# Binding a helix and strand surface on a Nitrospirales nucleotidyltransferase domain

A surface that mixes hydrophobic side chains with carboxylates poses a chemical problem: a binder must cover the former without stripping water from the latter and leaving them unpaired. The site on this nucleotidyltransferase domain-containing protein from Nitrospirales was such a surface, and the binder was an antibody Fv. All structures and outcomes described here were predicted by a structural model and remain unverified by experiment.

Target sequence: MSTVAEDVIAKVTDAIVKTSHPLKIILFGSAARGEAGASSDLDFLIISDCSFNASRSRRRELGNIHRSLSDIKIPIDVLLYSKQEFDEWKDSINHVIARANREGKVVYERS

Starting design: VH: EVQLQQSGPELEKPGASVKISCKASGYNSILYADNWVKQSNGKSLEWIGNIRPDTGKTSYNQKFKGRATLTVDKSSSTAYMQLKSLTSEDSAVYYCARGFFIFGRLLYWGQGTTLTVSS VL: DIQMTQSPASLSASVGETVTITCRASKNIDKNLAWYQQKQGKSPQLLVYNANRLREGVPSRFSGSGSGTQFSLKINSLQPEDFGSYYCQHTLNLPFTFGGGTKLEIK

A model of the two together, with the target as the first chain:
Amino acid sequence: MSTVAEDVIAKVTDAIVKTSHPLKIILFGSAARGEAGASSDLDFLIISDCSFNASRSRRRELGNIHRSLSDIKIPIDVLLYSKQEFDEWKDSINHVIARANREGKVVYERS
Amino acid sequence: EVQLQQSGPELEKPGASVKISCKASGYNSILYADNWVKQSNGKSLEWIGNIRPDTGKTSYNQKFKGRATLTVDKSSSTAYMQLKSLTSEDSAVYYCARGFFIFGRLLYWGQGTTLTVSS
Amino acid sequence: DIQMTQSPASLSASVGETVTITCRASKNIDKNLAWYQQKQGKSPQLLVYNANRLREGVPSRFSGSGSGTQFSLKINSLQPEDFGSYYCQHTLNLPFTFGGGTKLEIK
Repeated sequence: MSTVAEDVIAKVTDAIVKTSHPLKIILFGSAARGEAGASSDLDFLIISDCSFNASRSRRRELGNIHRSLSDIKIPIDVLLYSKQEFDEWKDSINHVIARANREGKVVYERS
Repeated sequence: EVQLQQSGPELEKPGASVKISCKASGYNSILYADNWVKQSNGKSLEWIGNIRPDTGKTSYNQKFKGRATLTVDKSSSTAYMQLKSLTSEDSAVYYCARGFFIFGRLLYWGQGTTLTVSS
Repeated sequence: DIQMTQSPASLSASVGETVTITCRASKNIDKNLAWYQQKQGKSPQLLVYNANRLREGVPSRFSGSGSGTQFSLKINSLQPEDFGSYYCQHTLNLPFTFGGGTKLEIK
């Protein structure tokens, strides 16, 4: 049997792909170490193929993602960035993007 | 809830090829990978490689690269391992095993397929 | 490749005894270690992941410990169904390699 957290990681990843059609999803934090339990937050970094602007709102897209996860009981932390933002910060010392890039596991990447 | 059913025993001659199947049933996810493991002499376990059913992407243990080929038939939920240029050292039990591709642990195991290679 | 050295290779014990099996990694693997049980004639089954977390349904008499390069699987108060072979496996990166196994036999 898989753990409860692993089933949730699978469901969340599947939902984000269907809702947001991202370039990449990175799992990080305790979940990436395989240590996520019933009380652990799950941390996802989502990389979008488009920049965010007046016609494509980061806040609206995050709202759609959170709505698609409404039946998940484990706390889910979702960070949404453009590819340009990801490329800008992925090699930084103290940015969350860089930490996710160094320590995270890529669970989805568009081919 | 995932079950893996492998094809039956194989008897082959040196130099031949063999193709072992592994049919999955139950829950499916884009995160799963099907792994293949060799057990020699009823003891030693060696990881051969894995394949992601969703993408067809493969990874191989260098020891088996060029001799083992992993494929999937998504419509039948069946993974395959082909092993060519067989020698008596390929006589073993071969397992398919499924887990998330981001973790190395193997959650679900097939029953194993015995391969005997003899002249 | 990361080498996994498992000891002992075989072990005899009586029902009710406590046994410990050890596993050493050639490199720091943090807690990226799994333990498997294989009963005779059966496929391996996952017991422990992330060094110290029990798979759901595994009896609490099993416990894993360790970090870095040194790891242990402890089985308290052995039961008849615990006899068989045990394998460690690192889960850090490819290729995933296994220890040589420990055959646990009834005395």

Numbering is sequential along each chain. Binder residues are marked heavy or light, and all others belong to the target.

At the start, heavy I30, L31 and F100 lay against the target helix spanning E6 to T13, while heavy L31, F101 and I102 met strand residue V107. Heavy R105 formed a salt bridge with target E6, and light N50 and R53 hydrogen-bonded to the target backbone from R33 to E35.

## The helix face and its edges

Trial 1 substituted Y to R at heavy position 108 and F to Y at light position 96. As a result, predicted affinity was gained, and the variant became the running best. Neither old residue had a steady contact. Heavy R108 only grazed target T3 and D7, light Y96 stayed unengaged, and light R53 gained a salt bridge with target E35. A positive charge near D7 may have helped, but the substitutions were not tested separately.

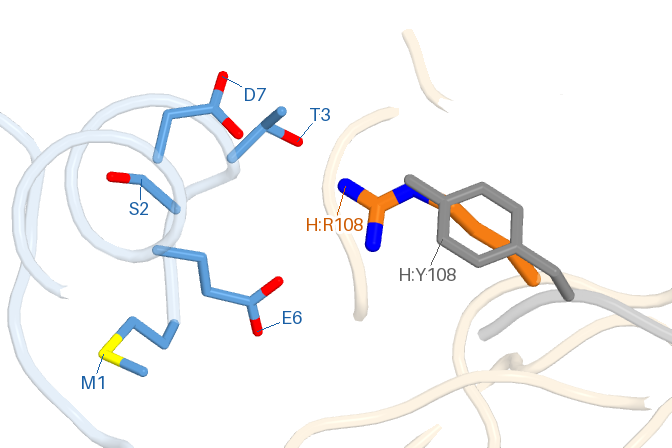
Y to R at heavy position 108 near target T3, E6 and D7, with the old side chain gray, the new one orange and target residues blue. Only one of the repeated predictions is pictured each time, with dashes for its possible hydrogen bonds; the description keeps to bonds found in a majority of the models.

Trial 2 combined L to N at heavy position 31, F to P at heavy position 100 and Y to L at light position 49. Predicted binding trailed that of the running best by a wide margin. Heavy L31 and F100 had both covered target I9 and A10, and light Y49 had touched target M1. The variant could not be placed reliably, so loss of hydrophobic cover was only a plausible cause.

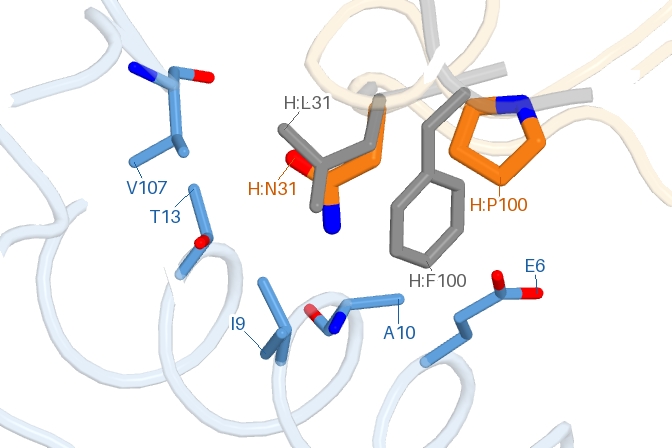
L to N at heavy position 31 and F to P at heavy position 100, near target I9, A10 and V107.

In trial 3, with L to S at heavy position 31 and N to K at light position 50 in place, the binder was predicted to underperform the running best. Heavy L31 had spanned target I9, A10, T13 and V107, whereas serine reached only A10. Light K50 kept the backbone hydrogen bond to target R33, which suggested that the small, polar serine was the costlier change.

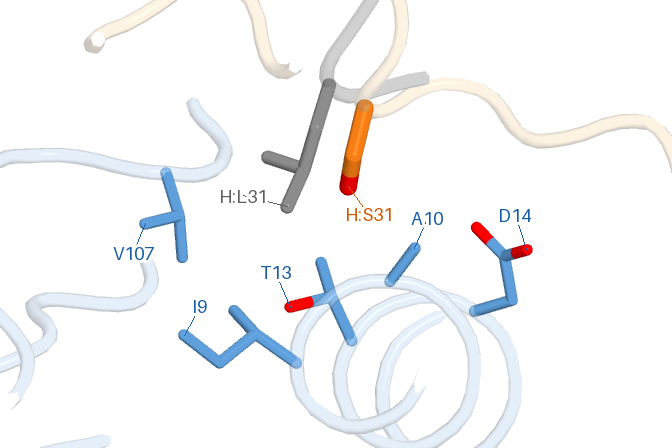
L to S at heavy position 31, near target I9, A10, T13 and V107.

Trial 4 grafted I to V at heavy position 30, F to N at heavy position 103 and Y to E at light position 49 onto the running best, greatly loosening its modelled grip. Heavy I30 had rested on target T13 and Y108, and heavy F103 on target M1, A32, G34 and K105. No dependable pose emerged. Reduced nonpolar surface and an added carboxylate near an acidic site could both have contributed.

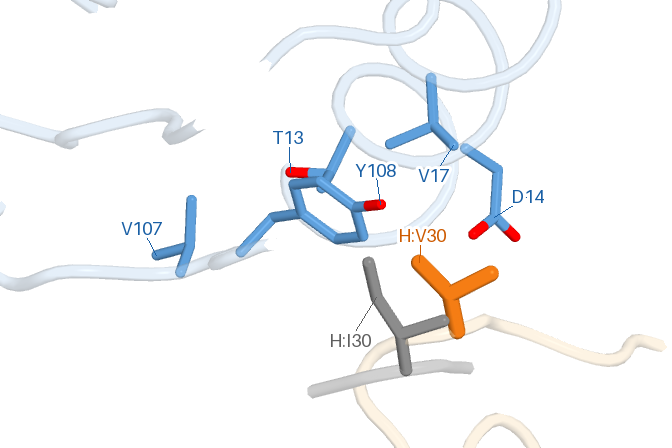
I to V at heavy position 30, near target T13, D14 and Y108.

## Heavy CDR3 between helix and strand

In trial 5, F to L at heavy position 100 was expected to raise affinity, and it was carried forward. Leucine kept contact with target E6 and I9 but gave up A10. Nearby, heavy F103 and L107 reached target E6, and heavy R108 formed a salt bridge with target D7, although some contacts along R33 to E35 lapsed. The smaller side chain probably let the loop settle closer to the helix.

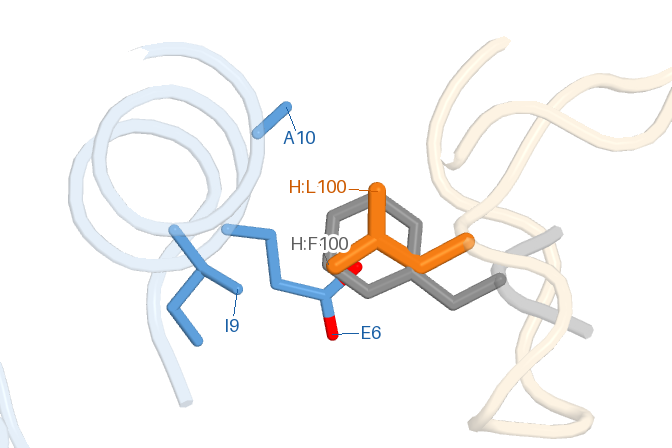
F to L at heavy position 100, near target E6, I9 and A10.

When trial 6 introduced L to F at heavy position 100, I to F at heavy position 102 and R to N at heavy position 105, computed binding was sharply weakened. Heavy F102 added target L27 to its contacts, but heavy N105 lost the salt bridge with target E6. That loss and the reversal of trial 5 probably outweighed any extra packing.

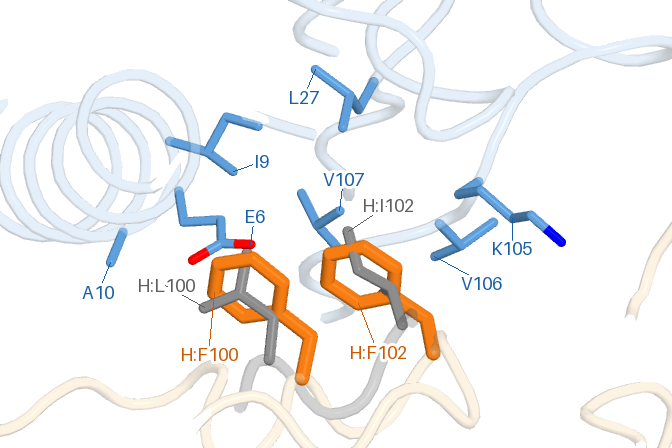
I to F at heavy position 102 and L to F at heavy position 100, near target I9, L27 and V107.

Trial 7 substituted L to V at heavy position 100 and F to L at heavy position 101, and much predicted affinity was lost. Valine gained a backbone hydrogen bond to target E6 but no longer reached I9, while heavy L101 lost target V107. Both replacements were hydrophobic, yet they seemed too short for these positions.

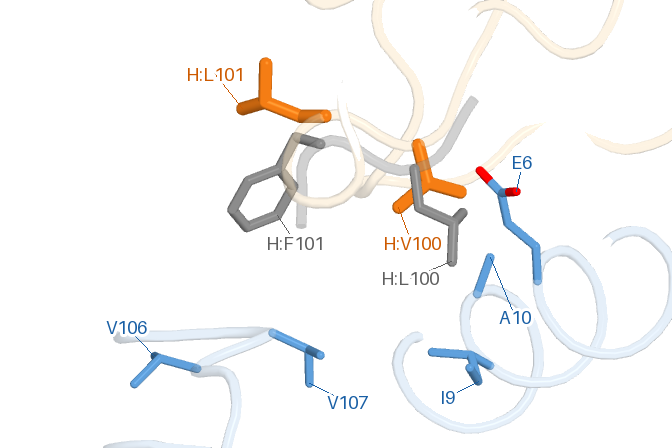
L to V at heavy position 100 and F to L at heavy position 101, near target E6, I9 and V107.

## The light chain rim and neighbouring heavy loops

Trial 8 made one substitution, R to K at light position 53, and modelled binding resembled that of the running best. Lysine still lay against target E35 but lacked arginine's hydrogen bond to its backbone, which implied that the bond contributed little. The substitution was not kept.

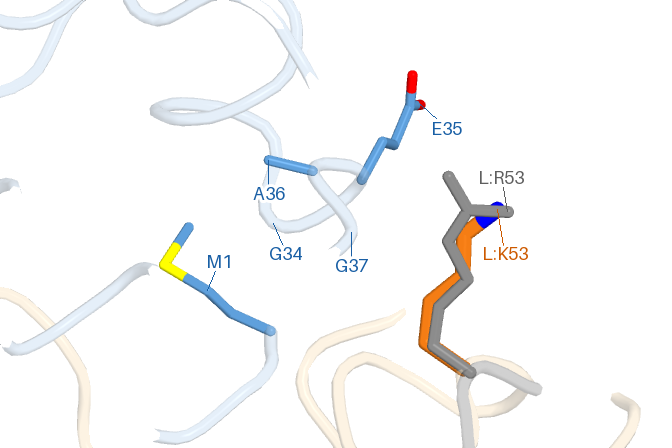
R to K at light position 53, near target G34, E35 and A36.

With Y to F at light position 49, the trial 9 binder was predicted to match the running best, which stayed unchanged. Removing the hydroxyl eliminated hydrogen bonds to the backbone of target M1, S2 and A36, while the ring stayed against M1. Such bonds may earn little where water can replace them.

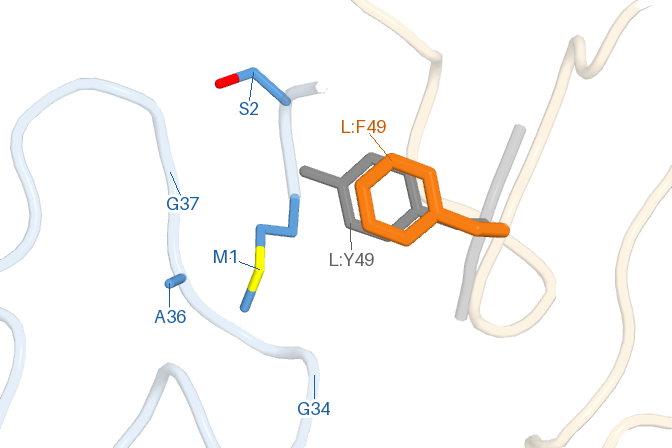
Y to F at light position 49, near target M1, S2 and A36.

Trial 10 grafted on three heavy substitutions: L to F at position 100, F to V at position 101 and L to A at position 107. The computed grip loosened severely. Heavy F100 regained target A10, but heavy V101 lost target V107 and heavy A107 lost target E6. As in trial 7, shortened side chains probably left useful surface uncovered.

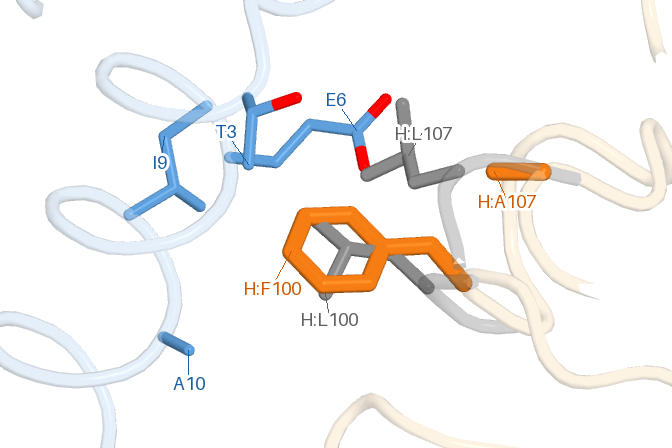
L to F at heavy position 100 and L to A at heavy position 107, near target E6, I9 and A10.

In trial 11, R to K at heavy position 52 with Y to F at light position 49 was expected to leave affinity intact, and neither was kept. Heavy position 52 made no lasting contact with either side chain, and light F49 again retained only its packing against target M1.

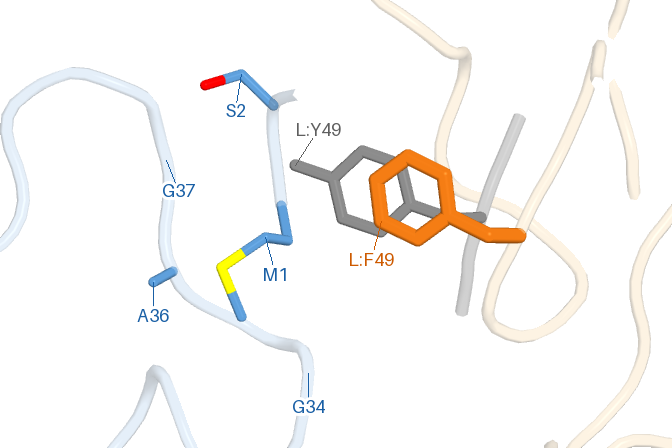
Y to F at light position 49, beside target M1, S2, G34 and A36.

## Heavy CDR1 and CDR3 around the acidic helix

When trial 12 introduced A to V at heavy position 33, F to W at heavy position 101 and L to Y at heavy position 107, predicted binding improved, giving a new running best. Heavy V33 made no steady contact, and heavy W101 stayed on target V107. Where leucine had touched only target E6, heavy Y107 covered V4, E6 and D7 and hydrogen-bonded to D7. Heavy Y32 also gained a bond to that aspartate. Tyrosine can cover surface while satisfying a carboxylate, a plausible but unisolated source of the gain.

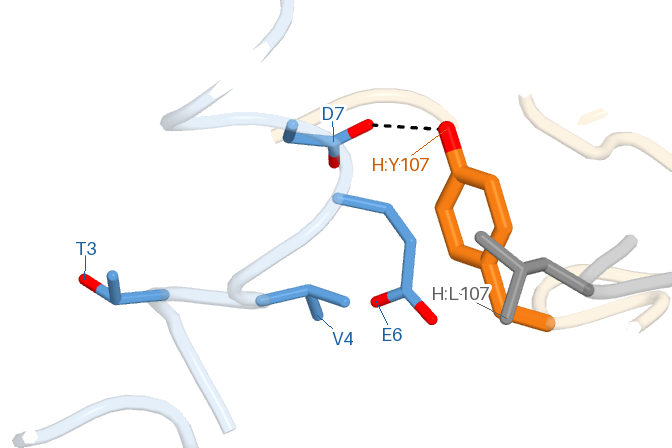
L to Y at heavy position 107, near target V4, E6 and D7.

Trial 13 paired Y to K at heavy position 32 with I to L at heavy position 102. Modelled binding fell far behind that of the running best. Heavy Y32 had engaged target D7 and A10, and heavy I102 had lain on target V107. Without a trustworthy pose, the lost ring and the altered branching could not be weighed separately.

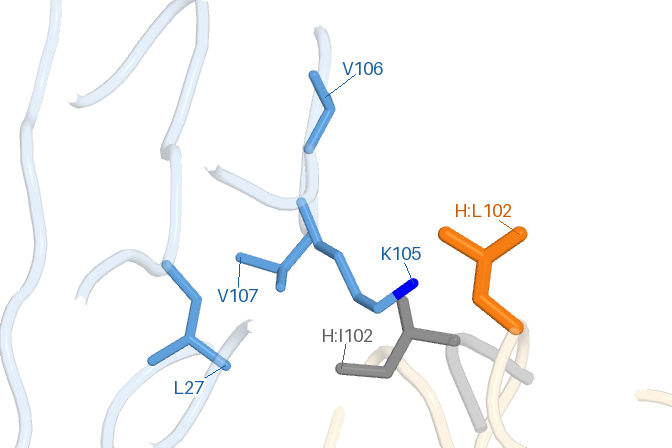
I to L at heavy position 102, overlaid on the earlier design's pose, near target L27, K105 and V107.

Trial 14 put Y to A at heavy position 27, L to A at heavy position 100 and R to F at heavy position 108 in place, and the binder was predicted to underperform badly. The old side chains had supplied, respectively, a hydrogen bond to target D14, packing against E6 and I9, and a salt bridge with D7. The replacements seemed ill suited to those roles, though their placement was too uncertain to interpret.

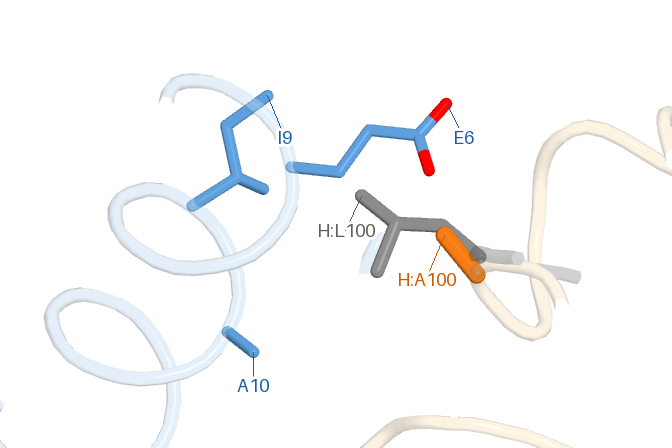
L to A at heavy position 100, near target E6, I9 and A10.

## Around the target's G34 loop

In trial 15, grafting on Y to D at heavy position 27, Y to V at light position 49 and R to K at light position 53 improved the modelled grip, and all three were carried forward. Heavy D27 lost target D14, light V49 only brushed target G34, and light K53 touched target E35 without the former salt bridge. These losses did not explain the gain. The benefit may have been indirect, since heavy R105 acquired a hydrogen bond to the target G34 backbone, and light N50 one to target E35.

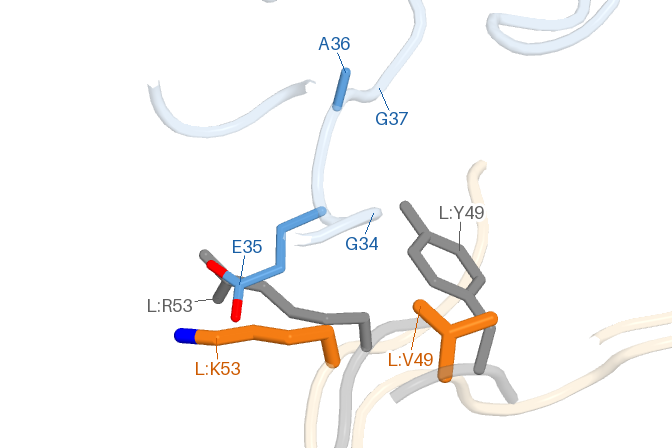
Y to V at light position 49 and R to K at light position 53, near target G34, E35 and A36.

In trial 16, F to L at heavy position 103 with Y to L at heavy position 107 was expected to lower affinity. Heavy L103 traded target K105 for E6, and heavy L107 lost target V4 and D7. The heavy Y32 bond to target D7 and the light R55 salt bridge with target E6 also disappeared, so poorer pairing of these acids was a likely cost.

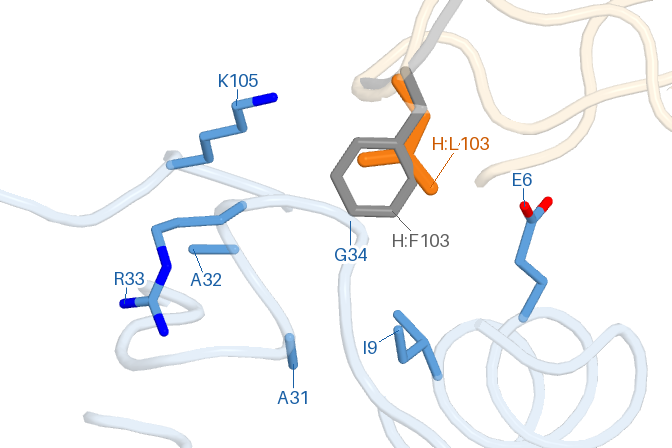
F to L at heavy position 103, near target E6, G34 and K105.

## What the target wants from a binder

The overall best design came from trial 15. It carried the substitutions of trials 1, 5, 12 and 15 and was predicted to bind far better than the start.

Final design: VH: EVQLQQSGPELEKPGASVKISCKASGDNSILYVDNWVKQSNGKSLEWIGNIRPDTGKTSYNQKFKGRATLTVDKSSSTAYMQLKSLTSEDSAVYYCARGLWIFGRLYRWGQGTTLTVSS VL: DIQMTQSPASLSASVGETVTITCRASKNIDKNLAWYQQKQGKSPQLLVVNANKLREGVPSRFSGSGSGTQFSLKINSLQPEDFGSYYCQHTLNLPYTFGGGTKLEIK

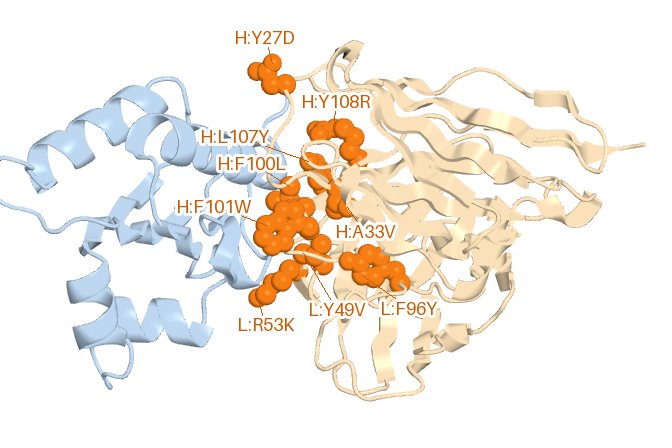
The final complex, with the target pale blue, the binder pale orange and side chains that differ from the start as orange spheres.

The predictions favored a hydrophobic core over target I9, A10, T13 and V107, built from heavy I30, L31 and I102, leucine rather than phenylalanine at heavy position 100, and a large aromatic at heavy position 101. Heavy F103 extended this cover to target G34 and K105. Around the core, they favored partners for the acids: heavy R105 and light R55 for target E6, and heavy Y32, Y107 and R108 for target D7.

Light positions 49 and 53 tolerated conservative changes and the loss of hydrogen bonds. The changes to avoid, judged mostly from combined substitutions, were small or polar residues in the core, loss of the ring at heavy position 101, and removal of the side chains that paired with target E6 and D7.